# Designing a two-helix binder against an S1 motif domain: a position-by-position reading

The chemical problem here is a mixed surface. The target, an S1 motif domain-containing protein from Bacteroidota, offers greasy side chains such as Val75, Ile79, Leu82 and Leu126, but they sit among positive charges: Lys53, Lys71, Lys76 and Arg86. A binder has to cover the first group without leaving the second unanswered.

The starting minibinder addresses this with two helices. In helix 1, Asp25 and Asp29 pair with target Lys71, while Phe35 and Ile39 cover Leu82. In helix 2, Leu51 and Leu54 cover Ile79, Phe61 covers Ile68, Gly69 and His72, and Glu47, Glu62 and Asp65 pair with Arg86, Lys76 and Lys53.

Every structure and outcome below is computed; none has been tested at the bench.

Target sequence: MDLKVGDKVDLIVVRQTALGFTVLIDEEFEGILYLNELYQKIEEGQKLVGYIKKIRDDEKIDVSLQAIGFKHTIVKNEITILNALRNNNGELALHDKSNPDDIKYQLGMSKKAFKSAIGGLYRQKLITITNEGITLGGQQ

Starting binder sequence: SEAEEEIRRLIAELREVQREIQEVDKEIDRAREEFYEGIRQGNLEEELYWLEKLIRALEEFEELDDRRDELKEELWRLQ

Computed backbone of the complex, before any changes:
Amino acid sequence: MDLKVGDKVDLIVVRQTALGFTVLIDEEFEGILYLNELYQKIEEGQKLVGYIKKIRDDEKIDVSLQAIGFKHTIVKNEITILNALRNNNGELALHDKSNPDDIKYQLGMSKKAFKSAIGGLYRQKLITITNEGITLGGQQ
Amino acid sequence: SEAEEEIRRLIAELREVQREIQEVDKEIDRAREEFYEGIRQGNLEEELYWLEKLIRALEEFEELDDRRDELKEELWRLQ
Repeated sequence: MDLKVGDKVDLIVVRQTALGFTVLIDEEFEGILYLNELYQKIEEGQKLVGYIKKIRDDEKIDVSLQAIGFKHTIVKNEITILNALRNNNGELALHDKSNPDDIKYQLGMSKKAFKSAIGGLYRQKLITITNEGITLGGQQ
Repeated sequence: SEAEEEIRRLIAELREVQREIQEVDKEIDRAREEFYEGIRQGNLEEELYWLEKLIRALEEFEELDDRRDELKEELWRLQ
């Protein structure tokens, strides 16, 4: 399974480092949780919810507890979806139950990221969602 | 001393970058809302204008976030 920037993940704190903590991501991948100056108290073995911040060129993974990077990743994904709709006459044959491989092939994002983005677009009344796809334009 | 001055400089720069990140985040929020409104009104000119602004602000955030990470790493090396 591939992780993407902005994915919400489960973290287990492994040990403290000079810049933060080494963590285990979704019980599978190793990452680094960086701390800023407004840091919460963190203990080894603690279970947390975090977000993929950056996947480095050497495949090291940075995570964050702060949603700012997560919010911006959602915004980028929303832009991708809206552009795809614009390029296909306001329609996409993708929805919340679509095959993850189709979502990745067409949009380059995980199903989890796709569902988060279309949820936001729907709440903003920018799309309509049905069992057959999504359509640009909403109730307002 | 030399090291103490460098650490102080890096901390000051880190504080400034954190402030700039907060400002860019507000720009992202505004540009996003204006972009959405352009879509709702069917005003393609406004939609494209604010989409460009939104993309540029997102790029600026990434640059600042990268700079913040560099500063944190440099501080770590001096300690």

Each variant is compared with the working design, meaning the best one so far.

## The first face of helix 1 and its helix 2 neighbors

The first variant carries Q18M, R32Y and W76L. It scores far below the starting design, which stays the working design. Binder Arg32 lies against target Val75 and forms a salt bridge with Glu78; Tyr32 keeps the packing but has only a hydrogen bond to Glu78. Met18 finds no steady partner, while Leu76 gains Leu19 and Tyr34. Losing the charge pairing at position 32 is a plausible cause, though the three mutations are not separated.

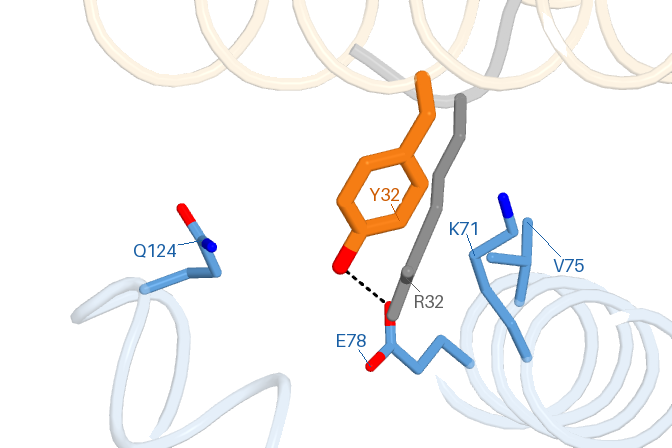
Close-up of R32Y, with the old side chain in gray, the new one in orange and target residues Lys71, Val75, Glu78 and Gln124 in blue. The close-ups each come from a single predicted structure, whose polar contacts are dashed; the text goes by what most predictions agree on, which may be fewer bonds.

Next come I28Q, L51S and F61T, and this variant ranks far lower, so the working design stands. Binder Ile28 covers target His72, but Gln28 only grazes Lys71. Ser51 still touches Ile79, and Thr61 keeps Ile68 while losing Gly69 and His72. The binder also shifts, and the Asp25 and Asp29 contacts with Lys71 disappear. Three greasy side chains become smaller or polar together, which probably weakens the hydrophobic contact.

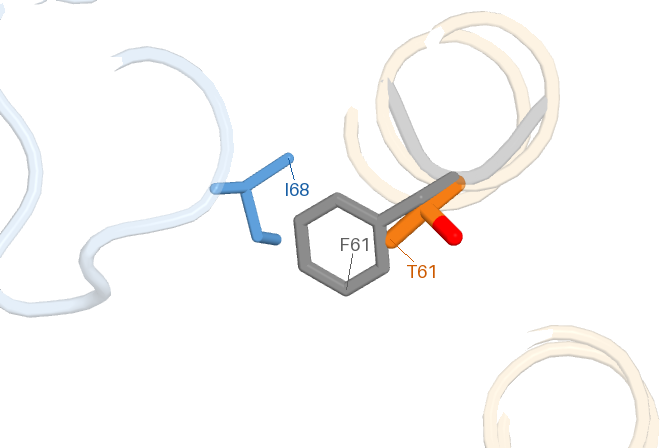
Close-up of F61T near target Ile68, with the old binder laid onto the new pose.

A variant with D25Y, R32K and Y36R is predicted to be strongly deleterious, and it is set aside. Tyr25 loses the salt bridge to target Lys71 and the hydrogen bond to His72. Lys32 turns from Val75 and Glu78 to Gln124. Tyr36, which hydrogen-bonds to Glu78 and packs against Gln124 and Leu126, becomes an arginine lying beside Lys125. Placing a positive charge near that lysine likely costs something, but the whole binder moves, so the blame can't be assigned.

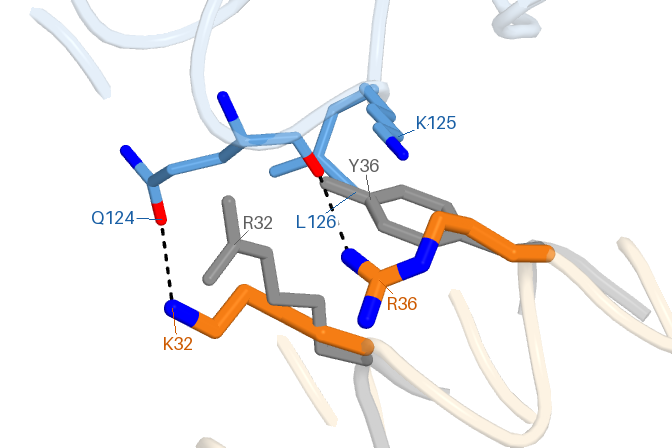
Close-up of Y36R and R32K with target residues Gln124, Lys125 and Leu126, the old binder laid onto the new pose.

D25E, Y36I and L51M together come out far behind in the prediction, leaving the working design unchanged. Binder Glu25 keeps its hydrogen bond to target His72 but not the salt bridge to Lys71. Ile36 retains Leu126 and loses Gln124 and Glu78. Met51 actually adds Asn83 to its Ile79 contact. Loss of the aromatic ring at position 36 may matter, since isoleucine offers less surface for packing.

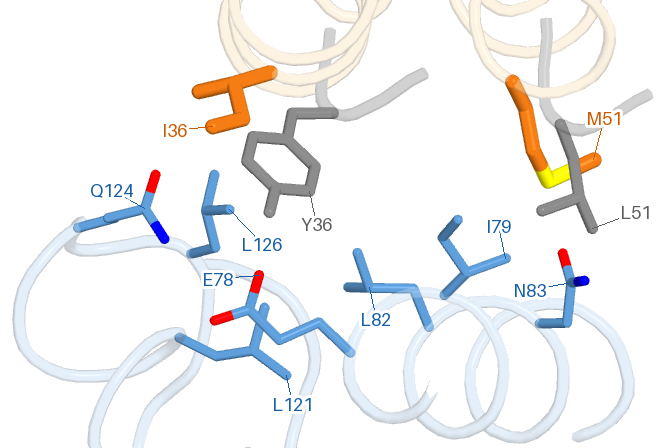
Close-up of Y36I and L51M with target residues Glu78, Ile79, Leu82, Asn83, Leu121, Gln124 and Leu126.

## The middle of both helices

With Y36W, E62Y and D65E, the variant scores far below the working design, which is kept. The model offers no trustworthy placement for this binder, so new contacts can't be read. What is at stake is clear from the old ones: Tyr36 at Glu78, Gln124 and Leu126, Glu62 with Lys76, and Asp65 with Lys53. E62Y removes a negative charge facing a lysine, a likely loss; the contacts cannot say whether the larger ring of Trp36 also hurts.

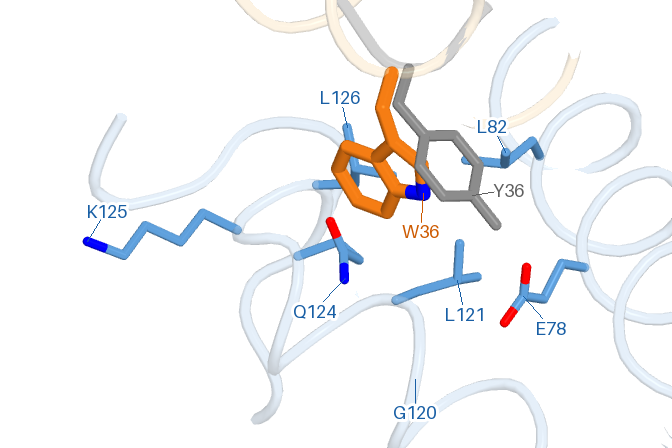
Close-up of Y36W, laid onto the earlier design's pose, with target residues Glu78, Leu82, Gly120, Leu121, Gln124, Lys125 and Leu126.

The I39V, E47A and F61M variant also shows a large predicted loss, and the working design remains in place. Again the docked position is too uncertain to interpret. In the working design, binder Ile39 covers target Leu82 and Leu126, Glu47 pairs with Arg86, and Phe61 covers Ile68, Gly69 and His72. Alanine cannot replace the charge of Glu47, which may contribute to the fall.

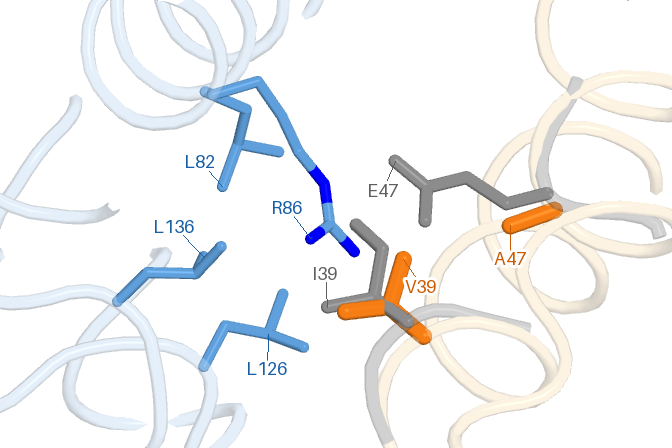
Close-up of I39V and E47A, laid onto the earlier design's pose, with target residues Leu82, Arg86, Leu126 and Leu136.

D29E, E47Y and L54Q make a variant that ranks far lower, and none of them is carried forward. No reliable pose emerges here either. Binder Asp29 normally pairs with target Lys71, Glu47 with Arg86, and Leu54 packs against Val75 and Ile79. A polar glutamine is probably a poor match for that last pair, while D29E keeps the charge and is harder to judge.

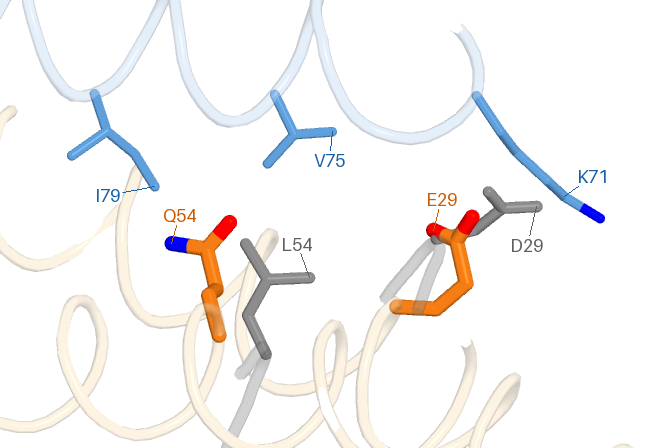
Close-up of L54Q and D29E with target residues Lys71, Val75 and Ile79.

## The outer ends and the Gln124 contact

S1G, Q18N and W76Y give a variant predicted to be neutral: it ranks level with the working design and does not replace it. Binder positions 1 and 18 have little or no contact with the target before or after. Trp76 has no steady partner, and Tyr76 gains target Leu19. The likely reading is that edits at these lightly used positions disturb little.

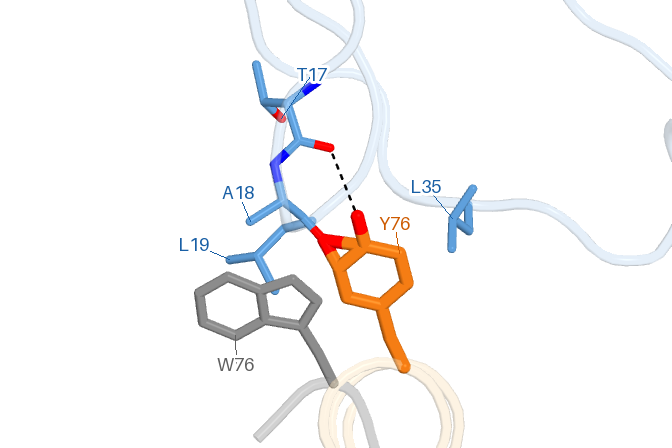
Close-up of W76Y with target residues Thr17, Ala18, Leu19 and Leu35.

The variant with L14F, I28E and R40E falls far behind in the prediction, so the working design is retained. Phe14 makes only slight contact with target Tyr34 and Asn36. Glu28 loses the firm packing on His72, and Glu40 loses both hydrogen bonds that Arg40 makes to Gln124, one to its backbone. The pose shifts, and Arg32 trades Val75 and Glu78 for Gln124. Putting a charge in place of greasy Ile28 is one probable cost.

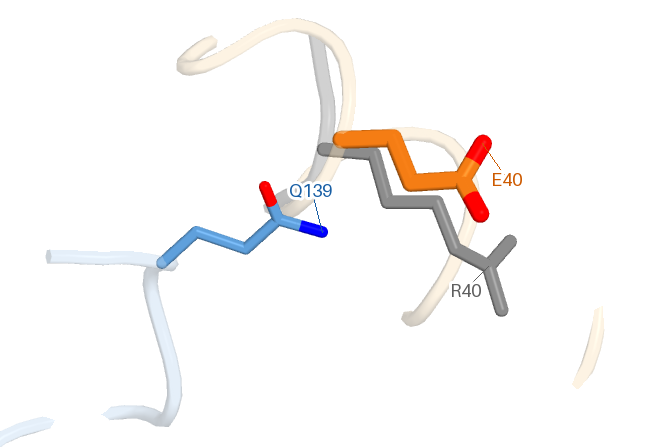
Close-up of R40E with target Gln139, the old binder laid onto the new pose.

R40Q, D65K and K72L combine in a variant that is predicted to be highly deleterious; the working design does not change. Its pose is too unsure for contacts to be compared. Binder Asp65 pairs with target Lys53 beforehand, so a lysine there likely replaces attraction with repulsion. Arg40 starts with its Gln124 hydrogen bonds, whereas Lys72 has no steady contact.

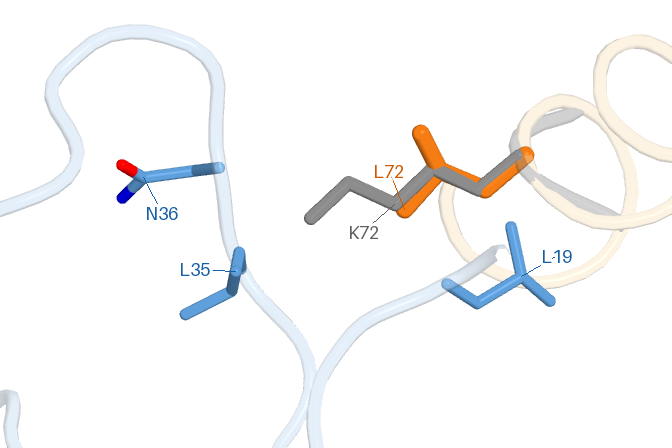
Close-up of K72L, laid onto the earlier design's pose, with target residues Leu19, Leu35 and Asn36.

R40A, L58A and F61L produce another variant scoring far below the working design, which again stays. The binder settles in a different place. Ala40 and Leu61 have no steady target contact, and Ala58 touches Ile74 and Ile79 instead of His72 and Lys76. Trimming three side chains at once probably removes too much contact surface, though no single mutation can be blamed.

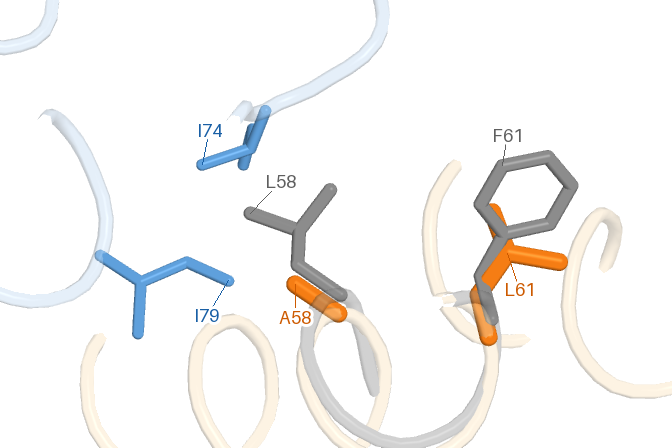
Close-up of L58A and F61L with target residues Ile74 and Ile79, the old binder laid onto the new pose.

## Position 36 and the Asn36 edge

L14G, Y36F and R68Q make a variant that ranks higher than the working design, and all three mutations are carried forward. Binder Phe36 gives up the hydrogen bond to target Glu78 but packs against Leu82, Leu121, Gln124 and Leu126. Gln68 hydrogen-bonds to target Asn36, where Arg68 had sat near Lys53 with the same charge. Gly14 makes little contact itself, yet nearby Ile11 now reaches Leu35 and Asn36. A less polar ring among leucines and relief from like charges both fit the gain; their shares are unknown.

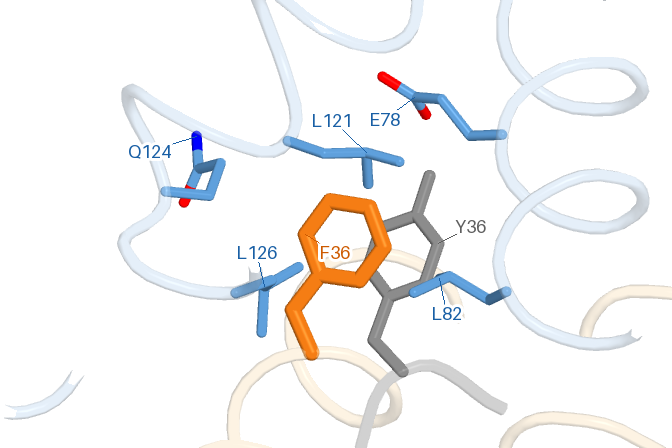
Close-up of Y36F with target residues Glu78, Leu82, Leu121, Gln124 and Leu126.

On this new background, I11Q, L44R and W76Y give a variant that comes out far behind, so the working design holds. Gln11 keeps target Leu35 and hydrogen-bonds to the backbone of Ala18, but loses Asn36. Trp76, now packed against Leu19, Ile32, Tyr34 and Lys60, becomes a tyrosine touching Arg56 and Asp58. The pose shifts and Asp25 loses Lys71. Arg44 brings a positive charge to a position that had been near target Arg86, a plausible source of repulsion.

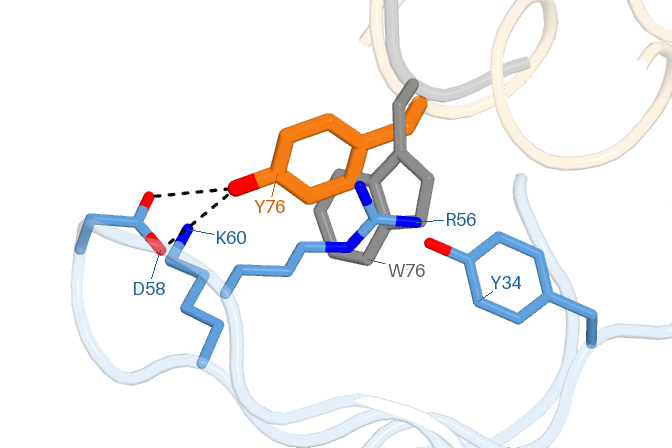
Close-up of W76Y with target residues Tyr34, Arg56, Asp58 and Lys60, the old binder laid onto the new pose.

## Position 28 and the far end of helix 2

The variant with I28V, E33A and W76Y is predicted to be beneficial, scoring above the working design and taking its place. Binder Val28 still covers target His72. Position 33 touches nothing before or after. Tyr76 gives up Leu19 and Tyr34, keeps Ile32 and Lys60, and adds Arg56 plus a hydrogen bond to Asp58. That polar contact may help, but the gain belongs to the set.

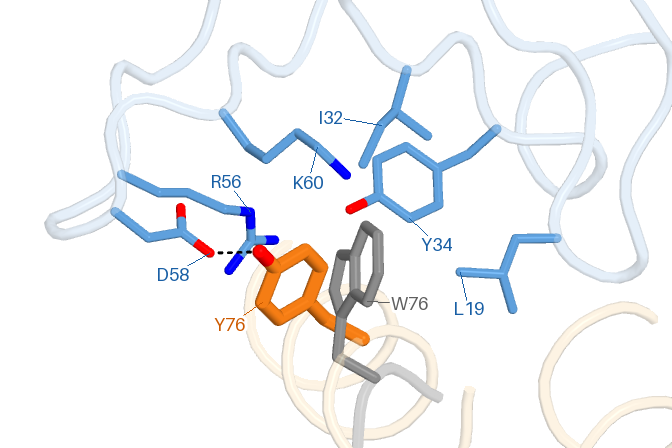
Close-up of W76Y with target residues Leu19, Ile32, Tyr34, Arg56, Asp58 and Lys60.

R15M, Q22L and E62D leave the prediction about where it was, and the working design is not replaced. Binder Met15 loses the side-chain hydrogen bond to the backbone of target Leu35 and a backbone-to-backbone one with Asn36, but keeps its packing on Asn36 and its own backbone's hydrogen bond to Tyr39. Leu22 gains Tyr39, and Asp62 preserves the salt bridge to Lys76. Gains and losses may roughly cancel.

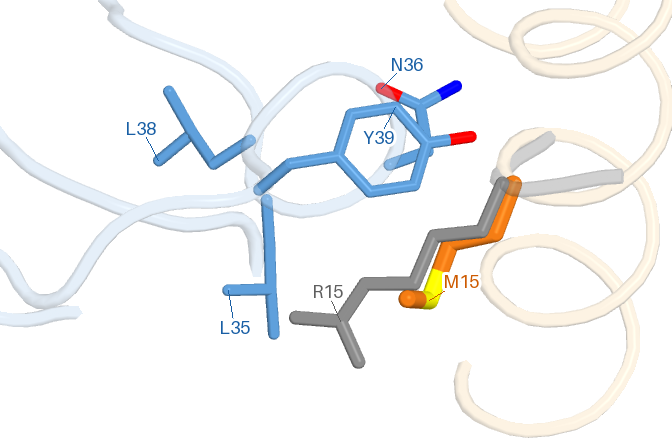
Close-up of R15M with target residues Leu35, Asn36, Leu38 and Tyr39.

## Charge pairs along both helices

R32P, E62R and E73L yield a variant that ranks far below the working design, which stays as it is. No dependable pose is available. The replaced binder residues pair with target Glu78, Lys76, and Lys54 and Arg56 respectively. Proline is a poor fit inside a helix, so R32P may disturb the binder itself as well as remove a charge.

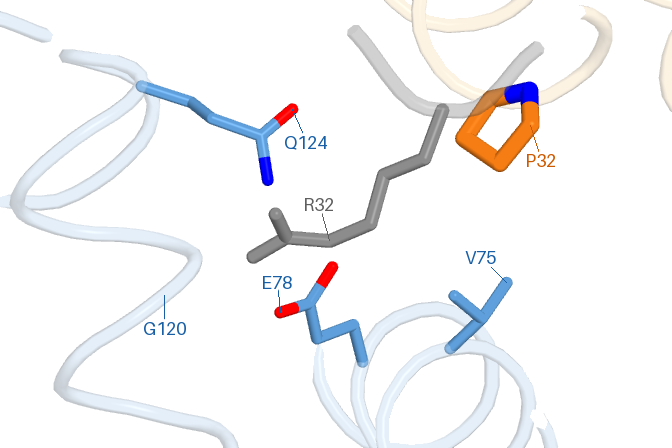
Close-up of R32P with target residues Val75, Glu78, Gly120 and Gln124.

D25Q, F36L and D65G bring a large predicted loss, and they are not adopted. Binder Gln25 has no steady contact where Asp25 reached target Ile68, Lys71 and His72. Leu36 swaps its leucine-lined surroundings for Lys125, and Gly65 cannot pair with Lys53. The pose shifts too. Removing two negative charges that face lysines is a likely contributor, alongside the lost ring.

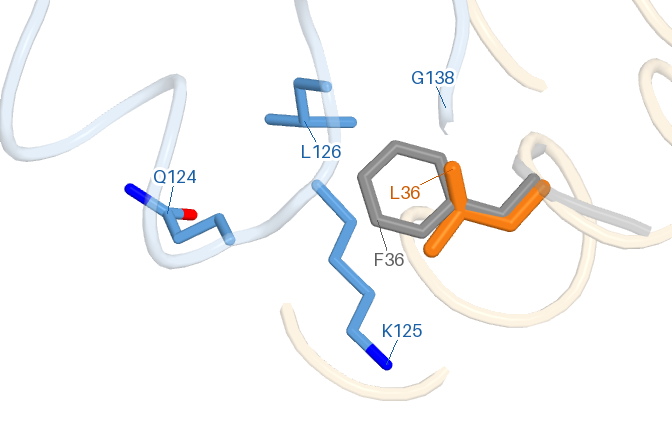
Close-up of F36L with target residues Gln124, Lys125, Leu126 and Gly138, the old binder laid onto the new pose.

## The finished interface

The overall best is the variant that added I28V, E33A and W76Y to L14G, Y36F and R68Q. It ranks above the starting design, and its predicted interface is confident.

Final binder sequence: SEAEEEIRRLIAEGREVQREIQEVDKEVDRARAEFFEGIRQGNLEEELYWLEKLIRALEEFEELDDRQDELKEELYRLQ

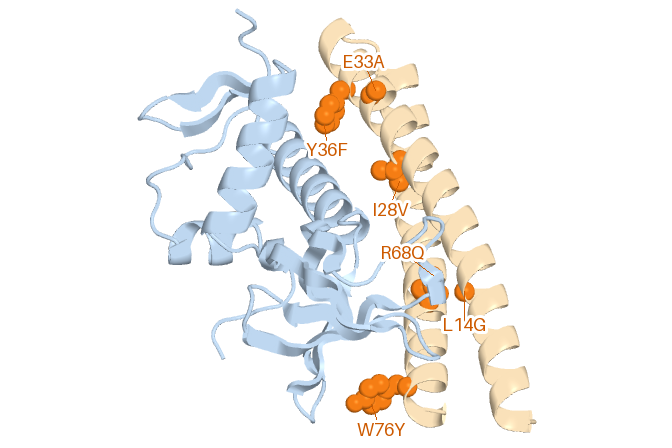
The whole final complex, with the target in pale blue, the binder in pale orange and the side chains that differ from the start as orange spheres.

## What this target wants from a binder

The predictions favor a greasy center. Binder positions 35, 39, 51, 54, 58 and 61 supply it, facing target residues from Ile68 to Leu82 and on to Leu126. Polar or trimmed replacements at 51, 54, 58 and 61 all appear in losing sets, though never alone. Position 28 seems to want a modest greasy residue: valine is accepted, while glutamine and glutamate occur only in losing sets.

Position 36 favors phenylalanine. Arginine, isoleucine, leucine and tryptophan there all accompany large losses, so an aromatic ring looks useful but not sufficient.

Around this center, the predictions favor acids facing the target's positive charges: Asp25 and Asp29 for Lys71, Glu47 for Arg86, Glu62 for Lys76, Asp65 for Lys53, and Glu73 for Lys54 and Arg56. Aspartate also appears tolerated at 62. Even the charge-keeping changes D25E, D29E and D65E sit in losing sets, so keeping the original acids is the cautious choice. Arg32 suits Glu78, and Arg40 suits Gln124; every replacement tried at either position accompanies a large loss.

The edges look more forgiving. Methionine at 15 and asparagine at 18 occur in neutral sets, and tyrosine at 76 appears in neutral, better and far worse ones, so its effect depends on its company. Gln68 is preferable to a positive charge near Lys53. The main things to avoid are polar groups in the greasy center, lost or reversed charges opposite the lysines and arginines, and proline within helix 1.